The starting design was a nanobody modelled against a thiamin biosynthesis protein from Campylobacter. Every structure and binding effect described here came from structure prediction, so each is at best a reasonable guess and none was measured.

Target sequence: MLEVSLNGKILKLEYDMSVQEFLASLGFDMKFIALERDGEILAKTNWQDTMMSGGKRYEVVEFVGGG

Starting binder: QVQLQESGGGLVQPGSSLRLSCAASGFTFDKYPMAWVRQAPGKGPEWVSSIAAKHGIDWYATSVKGRFSISRDNPSKTLYLQMNSLRPEDSAVYYCARQLSPLNEMLLPYRGQGTQVTVSS

Folding the sequences together gives this model.
Amino acid sequence: MLEVSLNGKILKLEYDMSVQEFLASLGFDMKFIALERDGEILAKTNWQDTMMSGGKRYEVVEFVGGG
Amino acid sequence: QVQLQESGGGLVQPGSSLRLSCAASGFTFDKYPMAWVRQAPGKGPEWVSSIAAKHGIDWYATSVKGRFSISRDNPSKTLYLQMNSLRPEDSAVYYCARQLSPLNEMLLPYRGQGTQVTVSS
């Protein structure tokens, strides 16, 4: 079980999962978000191959108007 | 068309438990996070709990954490709220809602008619 912070919310993950799987399971519109981990951008092209890591602070930014 | 129907409310004594259900239809249930929101007379809506579309990731308002448990059954398109150790301040109409953004628990444009929970000493 991993514990991560997402925009200040503490979430407990029962399973290991990729960043891609995590964001999809929460229901984000993947076209319109960006992700930081501990203040560094995680590029969208790396989300499938990057696993969620316990104790990290994740920040999602949602864009307005696409893009 | 999104349809949500809550049930399972009632009049109970403090310390009791209730289990609320919400039947969902008209959308791809397993693609959306879901939430429970409650509204007491004379107050604005208060977010209670949310659950991710998959993998059982859940989170709670401080006022209910440790007492309430949200769950879902994606094959039956049903959302649940198990409420334990009920207090008079939990009295409200409880609404099931489809959550548009995991980041904002109050972006809830689709909700049902509600089910009344009354906890009376």

Residues are numbered sequentially along each chain, without an antibody numbering scheme. The binder sat on a largely hydrophobic patch, mainly through CDR2 and CDR3. In CDR2, Ile57 lay against target Leu11, Leu13 and Phe22, while Trp59 covered target Lys9, Leu11 and Leu26. In CDR3, Pro102 and Leu103 both met target Phe28, and Glu105 formed a salt bridge with target Lys9. CDR1 contributed Pro33, which rested on target Leu26.

All mutations were in the binder. Each design was built on, and compared with, the baseline: the best design up to that point, initially the starting one.

## Design 1: positions 54 and 59

Versus the baseline, the design carrying p.Lys54Leu and p.Trp59Leu was predicted to bind far worse. Lys54 had only grazed target Ser25, whereas Trp59 had spanned target Lys9, Leu11 and Leu26. Losing the broad indole ring seemed the likelier cause, but the mutations were not separated and no reliable pose emerged.

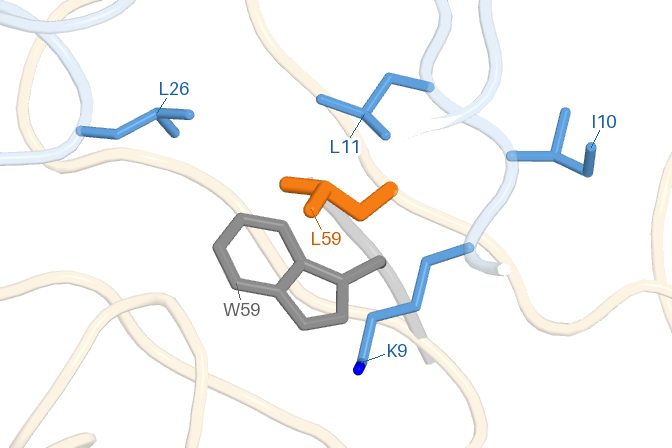
The p.Trp59Leu site, with the old side chain gray, the new one orange, and target Lys9, Ile10, Leu11 and Leu26 blue. In every panel, a dashed line is a polar contact in that particular model; the text goes by what most predictions agree on, which may be fewer bonds.

## Design 2: positions 55 and 57

Combining p.His55Lys with p.Ile57Asp produced much looser predicted binding than the baseline. The binder could not be placed with confidence. His55 had hydrogen-bonded to target Glu21 and touched target Met17 and Ser25, while Ile57 had sat among hydrophobic side chains. Burying a carboxylate there would be costly, which may explain much of the loss.

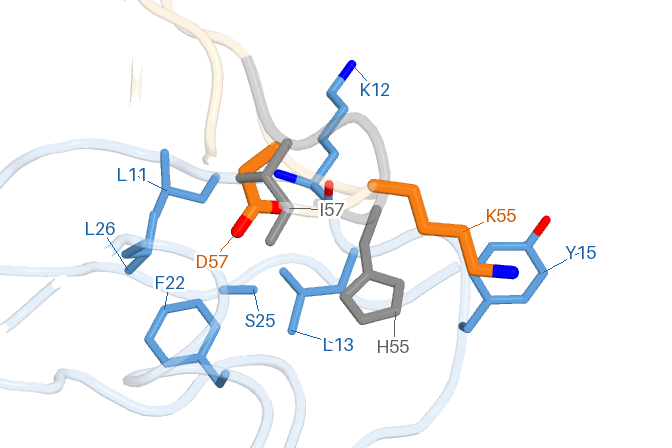
Mutations p.Ile57Asp and p.His55Lys laid onto the earlier pose, near target Leu11, Leu13, Tyr15 and Phe22.

## Design 3: positions 52 and 103

Here p.Ala52Phe and p.Leu103Ser were examined, and modelled binding was greatly diminished. Ala52 had fitted against target Leu26, and Leu103 against target Leu6, Asn7, Phe28, Val60 and Glu62. No dependable complex was obtained. Phenylalanine may have crowded the first site, serine may have left the second underfilled, or both.

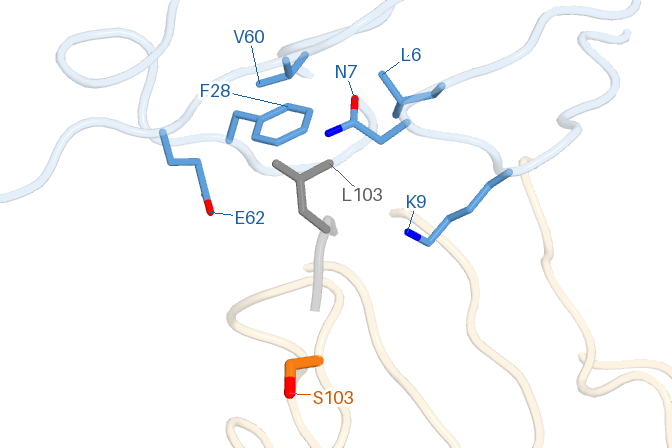
Mutation p.Leu103Ser laid onto the earlier pose, among target Leu6, Asn7, Phe28, Val60 and Glu62.

## Design 4: position 58

The change was p.Asp58Thr, and the computed verdict was stabilizing for binding. Asp58 had only brushed target Leu11, but Thr58 made a backbone-to-backbone hydrogen bond with target Lys12, and binder Gly56 gained another with target Glu14. Threonine suits extended backbones and carries no charge, so it plausibly helped CDR2 pair with the target strand.

Binder Ala52 also reached target Ser25, while binder Trp59, Ser101 and Leu103 lost contacts with target Lys9, Glu62 and Val60, respectively. This design became the baseline.

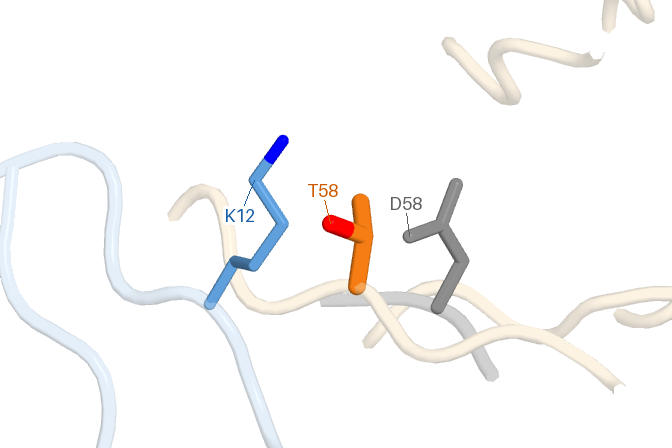
Mutation p.Asp58Thr beside target Lys12.

## Design 5: positions 58 and 103

Modelling suggested that, upon p.Thr58Ile and p.Leu103Gly, the binder lost much of its affinity. Ile58 kept the backbone bond to target Lys12 and added contact with target Glu14. Gly103, however, gave up the leucine's hold on target Asn7, Phe28 and Glu62. That vacancy was the more probable cause, even though binder Pro102 now reached target Leu6.

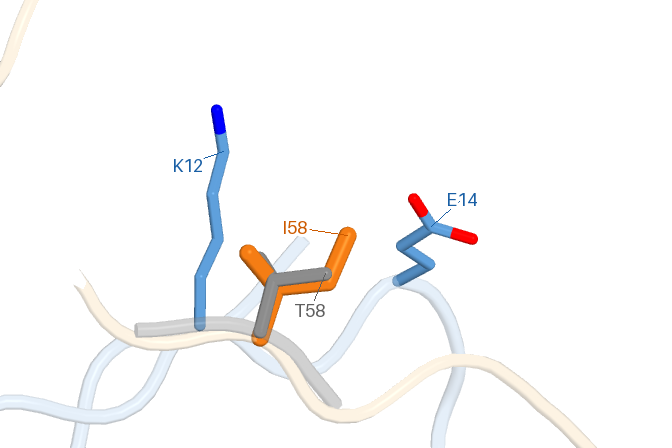
Mutation p.Thr58Ile with target Lys12 and Glu14.

## Design 6: positions 53 and 57

Against the baseline, a binder with p.Ala53Ser and p.Ile57Tyr was expected to bind far worse. Its placement was uncertain. Ala53 had shared a backbone hydrogen bond with target Ser25, which serine could in principle keep. Ile57 had been surrounded by target Leu11, Leu13, Met17, Phe22 and Leu26, a space perhaps too tight for tyrosine.

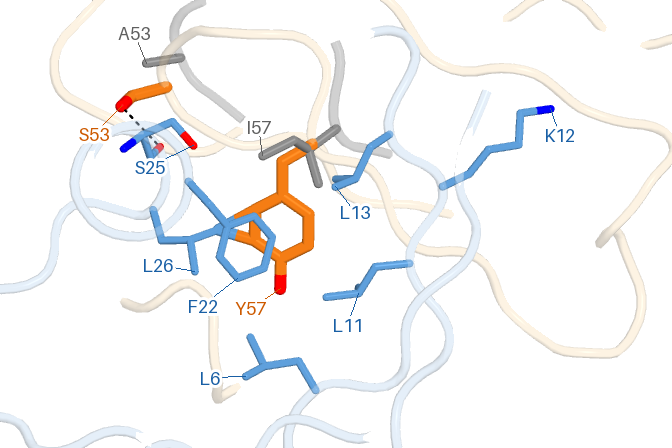
Mutations p.Ile57Tyr and p.Ala53Ser near target Leu11, Leu13, Phe22, Ser25 and Leu26.

## Design 7: position 55

On its own, p.His55Trp produced looser predicted binding than the baseline. There, His55 had leaned on target Tyr15 and hydrogen-bonded to it. Trp55 merely skimmed target Ser25, to which binder Lys54 gained a backbone hydrogen bond. The indole may have been too bulky to settle at this edge of the interface.

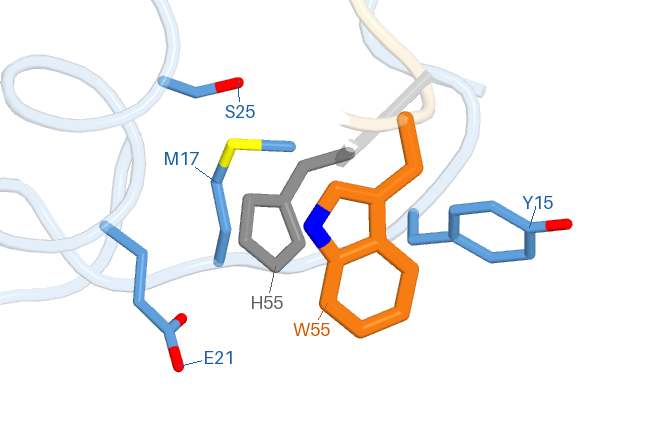
Mutation p.His55Trp with target Tyr15, Met17, Glu21 and Ser25.

## Design 8: positions 55 and 59

This design paired p.His55Ser with p.Trp59Met, and computed binding fell sharply. Ser55 lost the contacts with target Tyr15. Met59 touched target Lys9 and Leu11 but no longer reached target Leu26. Binder Glu105 also lost its salt bridge, although binder Tyr60 gained contact with target Lys12. A flexible methionine may have bridged the target's strand and helix less well than a flat ring.

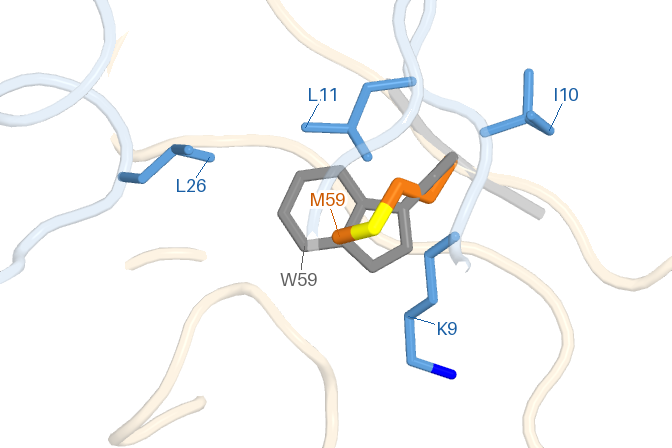
Mutation p.Trp59Met with target Lys9, Ile10, Leu11 and Leu26.

## Design 9: positions 103 and 105

For p.Leu103Arg with p.Glu105Asp, the prediction was strongly destabilizing for binding. No trustworthy pose was found. Arginine would bring a charge to where leucine had met target Phe28, and the shorter aspartate might struggle to reach target Lys9. Either could have contributed.

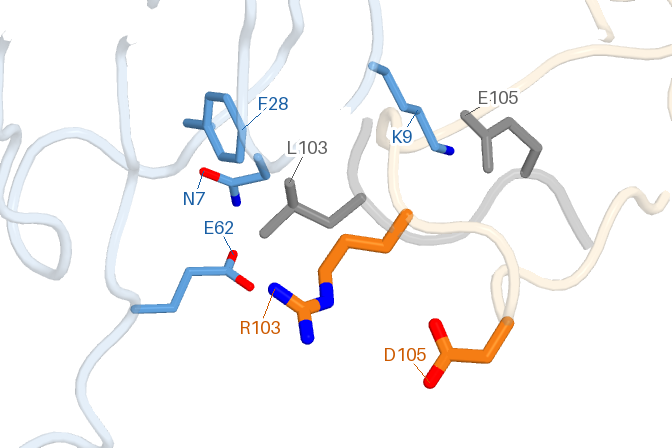
Mutations p.Leu103Arg and p.Glu105Asp with target Asn7, Lys9, Phe28 and Glu62.

## Design 10: position 33

With p.Pro33His, modelling indicated that the binder lost affinity. His33 stayed against target Leu26 and added a hydrogen bond to its backbone. However, binder Ala52 and Ala53 lost their contacts with target Ser25, and binder Ile57 parted from target Leu13. The imidazole ring may have gained its bond at the expense of the fit of CDR2.

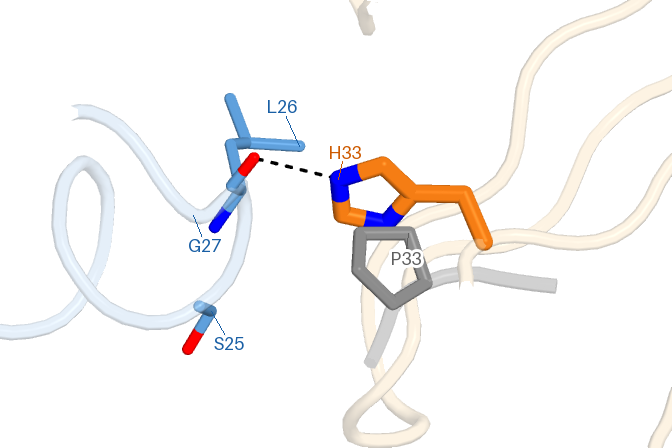
Mutation p.Pro33His beside target Ser25, Leu26 and Gly27.

## Design 11: position 55

Versus the baseline, the p.His55Tyr design was predicted to bind about equally well. Tyr55 exchanged the histidine's contacts with target Tyr15 for packing against target Met17, Glu21 and Ser25, and binder Ala53 also settled against that serine. The trade appeared roughly even, and the mutation was not kept.

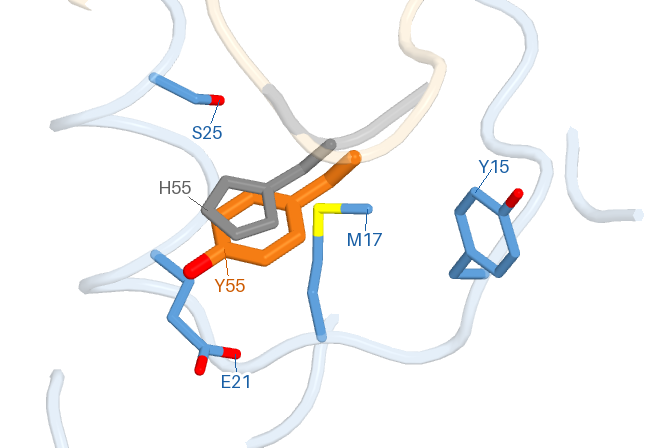
Mutation p.His55Tyr with target Tyr15, Met17, Glu21 and Ser25.

## Design 12: positions 33 and 55

Together, p.Pro33Ile and p.His55Gly produced tighter modelled binding than the baseline. The contacts did not explain this: Ile33 and Gly55 made only glancing contact with target Leu26 and Tyr15, respectively, and binder Ala53 lost its backbone bond to target Ser25. Glycine might have eased the CDR2 turn, but neither mutation was tested alone. Both entered the baseline.

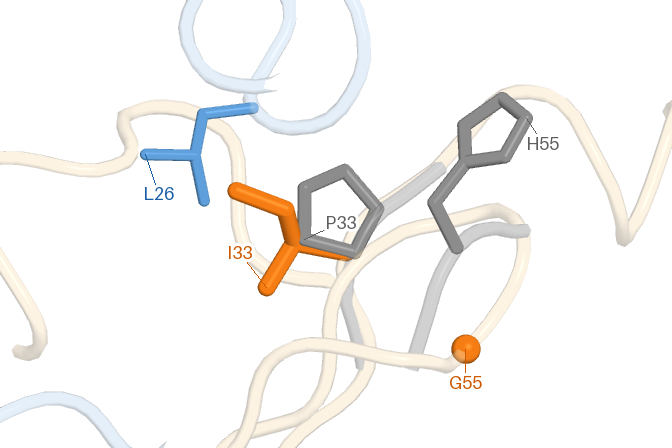
Mutations p.His55Gly and p.Pro33Ile with target Leu26, the old binder laid onto the new pose.

## Design 13: positions 58 and 105

Here p.Thr58Ile was examined with p.Glu105Pro, and predicted binding was diminished. Ile58 again kept the bond to target Lys12 and touched target Glu14. Pro105 could not form the salt bridge to target Lys9, and binder Ile57 slipped off target Leu13. The missing charge pair was a plausible cause, as was proline's constraint on the loop.

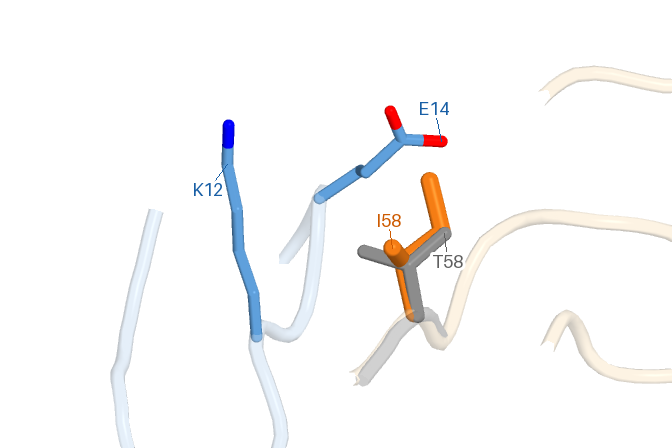
The p.Thr58Ile site beside target Lys12 and Glu14.

## Design 14: positions 59 and 105

The mutations were p.Trp59Met and p.Glu105Gln, and their computed effect on binding was destabilizing. Met59 held target Leu11 but lost target Leu26. Gln105 still lay against target Lys9, without the charge needed for a salt bridge, and binder Leu103 lost contact with target Leu6. Both substitutions removed an interaction, so the cost could not be assigned to one.

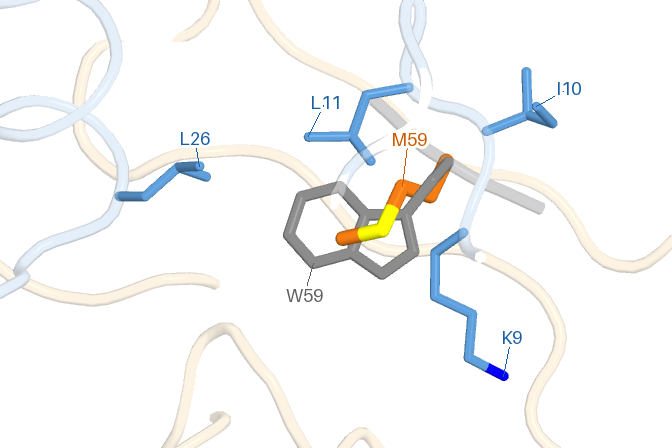
The p.Trp59Met site among target Lys9, Ile10, Leu11 and Leu26.

## Design 15: position 104

Modelling suggested that, upon p.Asn104Asp, the binder retained about the same affinity. Neither residue made lasting contact with the target, which probably explained why the added charge mattered little. The baseline was unchanged.

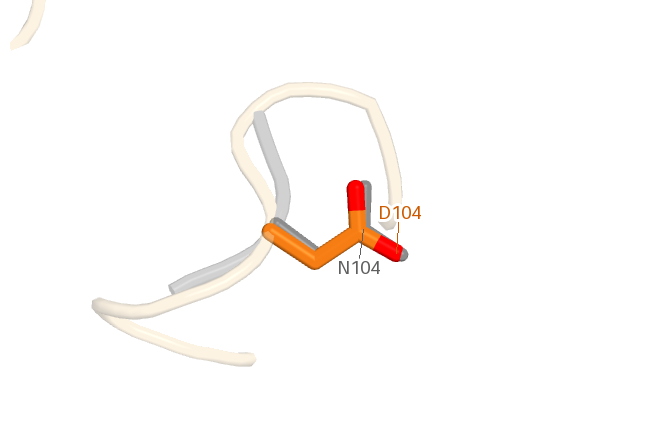
Mutation p.Asn104Asp, with no target residue near enough to be drawn.

## Design 16: positions 58 and 102

Relative to the baseline, the design with p.Thr58Lys and p.Pro102Tyr was expected to bind about as well. Lys58 kept the backbone bond to target Lys12 and formed a salt bridge with target Glu14. Tyr102 retained the proline's contacts with target Leu26 and Phe28, added target Leu6, Lys9 and Leu11, and hydrogen-bonded to the target backbone at Leu6 and Leu26.

Meanwhile, binder Lys65 lost its salt bridge with target Glu3, and binder Leu103 left target Leu6. These losses, or the cost of stripping water from polar groups, may have cancelled the gains. Neither mutation was kept.

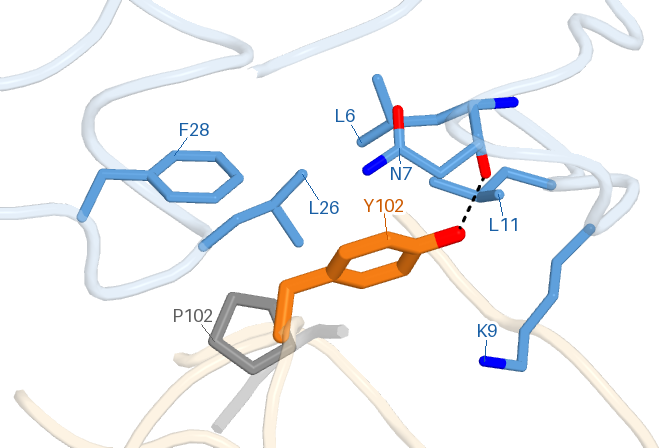
Mutation p.Pro102Tyr among target Leu6, Lys9, Leu11, Leu26 and Phe28.

## Design 17: position 57

Compared with the baseline, p.Ile57Pro produced far looser predicted binding. Pro57 still met target Leu11, Leu13 and Phe22 but no longer reached target Met17 or Leu26. Binder Gly56 lost its backbone bond to target Glu14, and binder Leu103 its contact with target Leu6. Proline probably both underfilled the hydrophobic site and disturbed the neighbouring strand pairing.

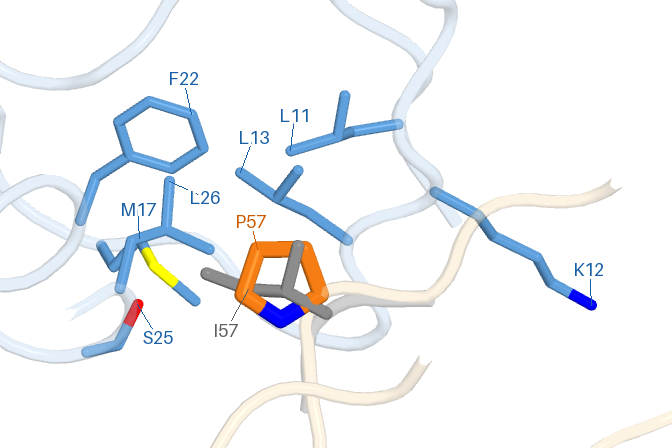
Mutation p.Ile57Pro among target Leu11, Leu13, Met17, Phe22 and Leu26.

## Design 18: positions 56 and 109

This design combined p.Gly56Phe and p.Pro109Asp, and modelled binding was enhanced. Phe56 preserved the backbone bond to target Glu14 and added packing against target Glu14 and Tyr15. Binder position 109 had no persistent target contact before or after. The new aromatic surface offered the simplest explanation, though an indirect effect of Asp109 could not be excluded. Both mutations joined the baseline.

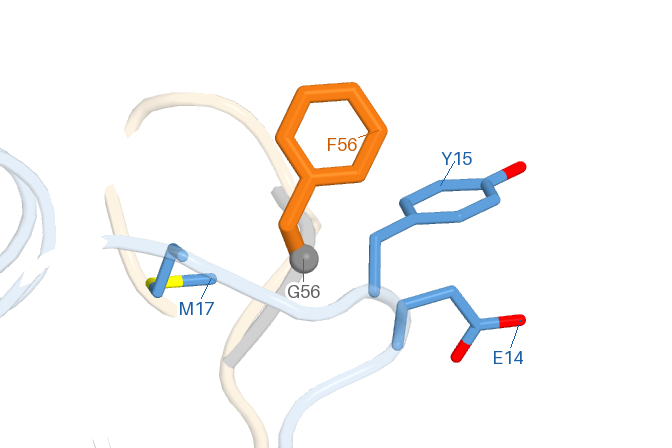
Mutation p.Gly56Phe with target Glu14, Tyr15 and Met17.

## Design 19: positions 57 and 58

For p.Ile57Trp with p.Thr58Tyr, the computed verdict was strongly destabilizing for binding. The binder found no convincing position on the target. Tryptophan may have overfilled the hydrophobic site that held Ile57, pulling the adjacent backbone away from target Lys12, although the part played by Tyr58 remained unknown.

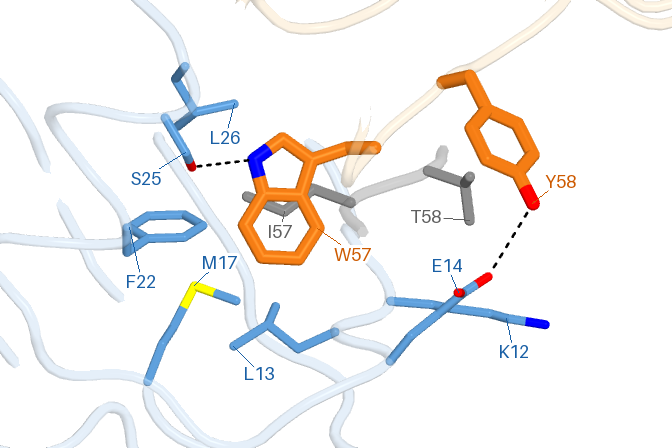
Mutations p.Ile57Trp and p.Thr58Tyr near target Lys12, Leu13, Glu14, Met17, Phe22 and Leu26.

## The best design and what the target favored

Design 18 ranked highest. It had a confidently modelled interface and was predicted to bind far better than the start, carrying p.Pro33Ile, p.His55Gly, p.Gly56Phe, p.Asp58Thr and p.Pro109Asp.

Final binder: QVQLQESGGGLVQPGSSLRLSCAASGFTFDKYIMAWVRQAPGKGPEWVSSIAAKGFITWYATSVKGRFSISRDNPSKTLYLQMNSLRPEDSAVYYCARQLSPLNEMLLDYRGQGTQVTVSS

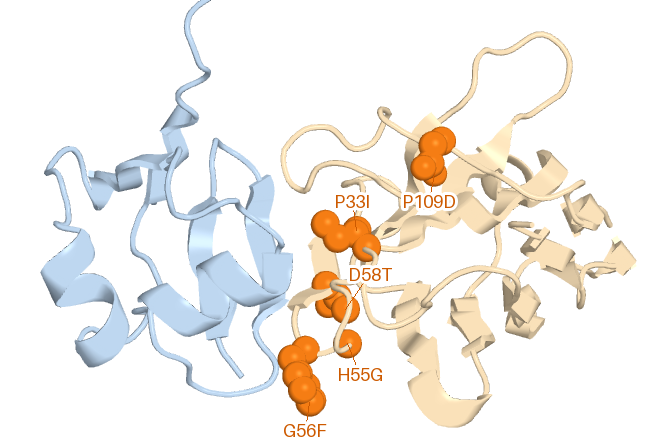
The whole final complex, with the target pale blue, the binder pale orange, and side chains that differ from the start as orange spheres.

The predictions favored a CDR2 that paired with the target backbone, through binder position 56 to target Glu14 and binder position 58 to target Lys12. Threonine was preferred to aspartate at 58, and phenylalanine at 56 added packing in the best design. Between them, binder Ile57 filled the site formed by target Leu11, Leu13, Met17, Phe22 and Leu26, which appeared to need a medium-sized aliphatic side chain.

The favored designs also kept the broad ring of binder Trp59 across target Leu11 and Leu26, hydrophobic binder Leu103 against target Phe28, and acidic binder Glu105 beside target Lys9. Every design that replaced one of these fared worse, although each carried a second mutation. In the final model, framework Tyr60 and Lys65 added contacts with target Lys12 and Glu3, respectively. Binder positions 55, 102 and 104 allowed some variation.

Single mutations argued against proline at binder position 57, histidine at 33 and tryptophan at 55. Paired mutations argued, less directly, against acidic or aromatic residues at 57, smaller side chains at 59, tiny or charged ones at 103, and giving up glutamate at 105. Overall, the predictions favored an intact hydrophobic centre and backbone pairing over extra contacts gained at their expense.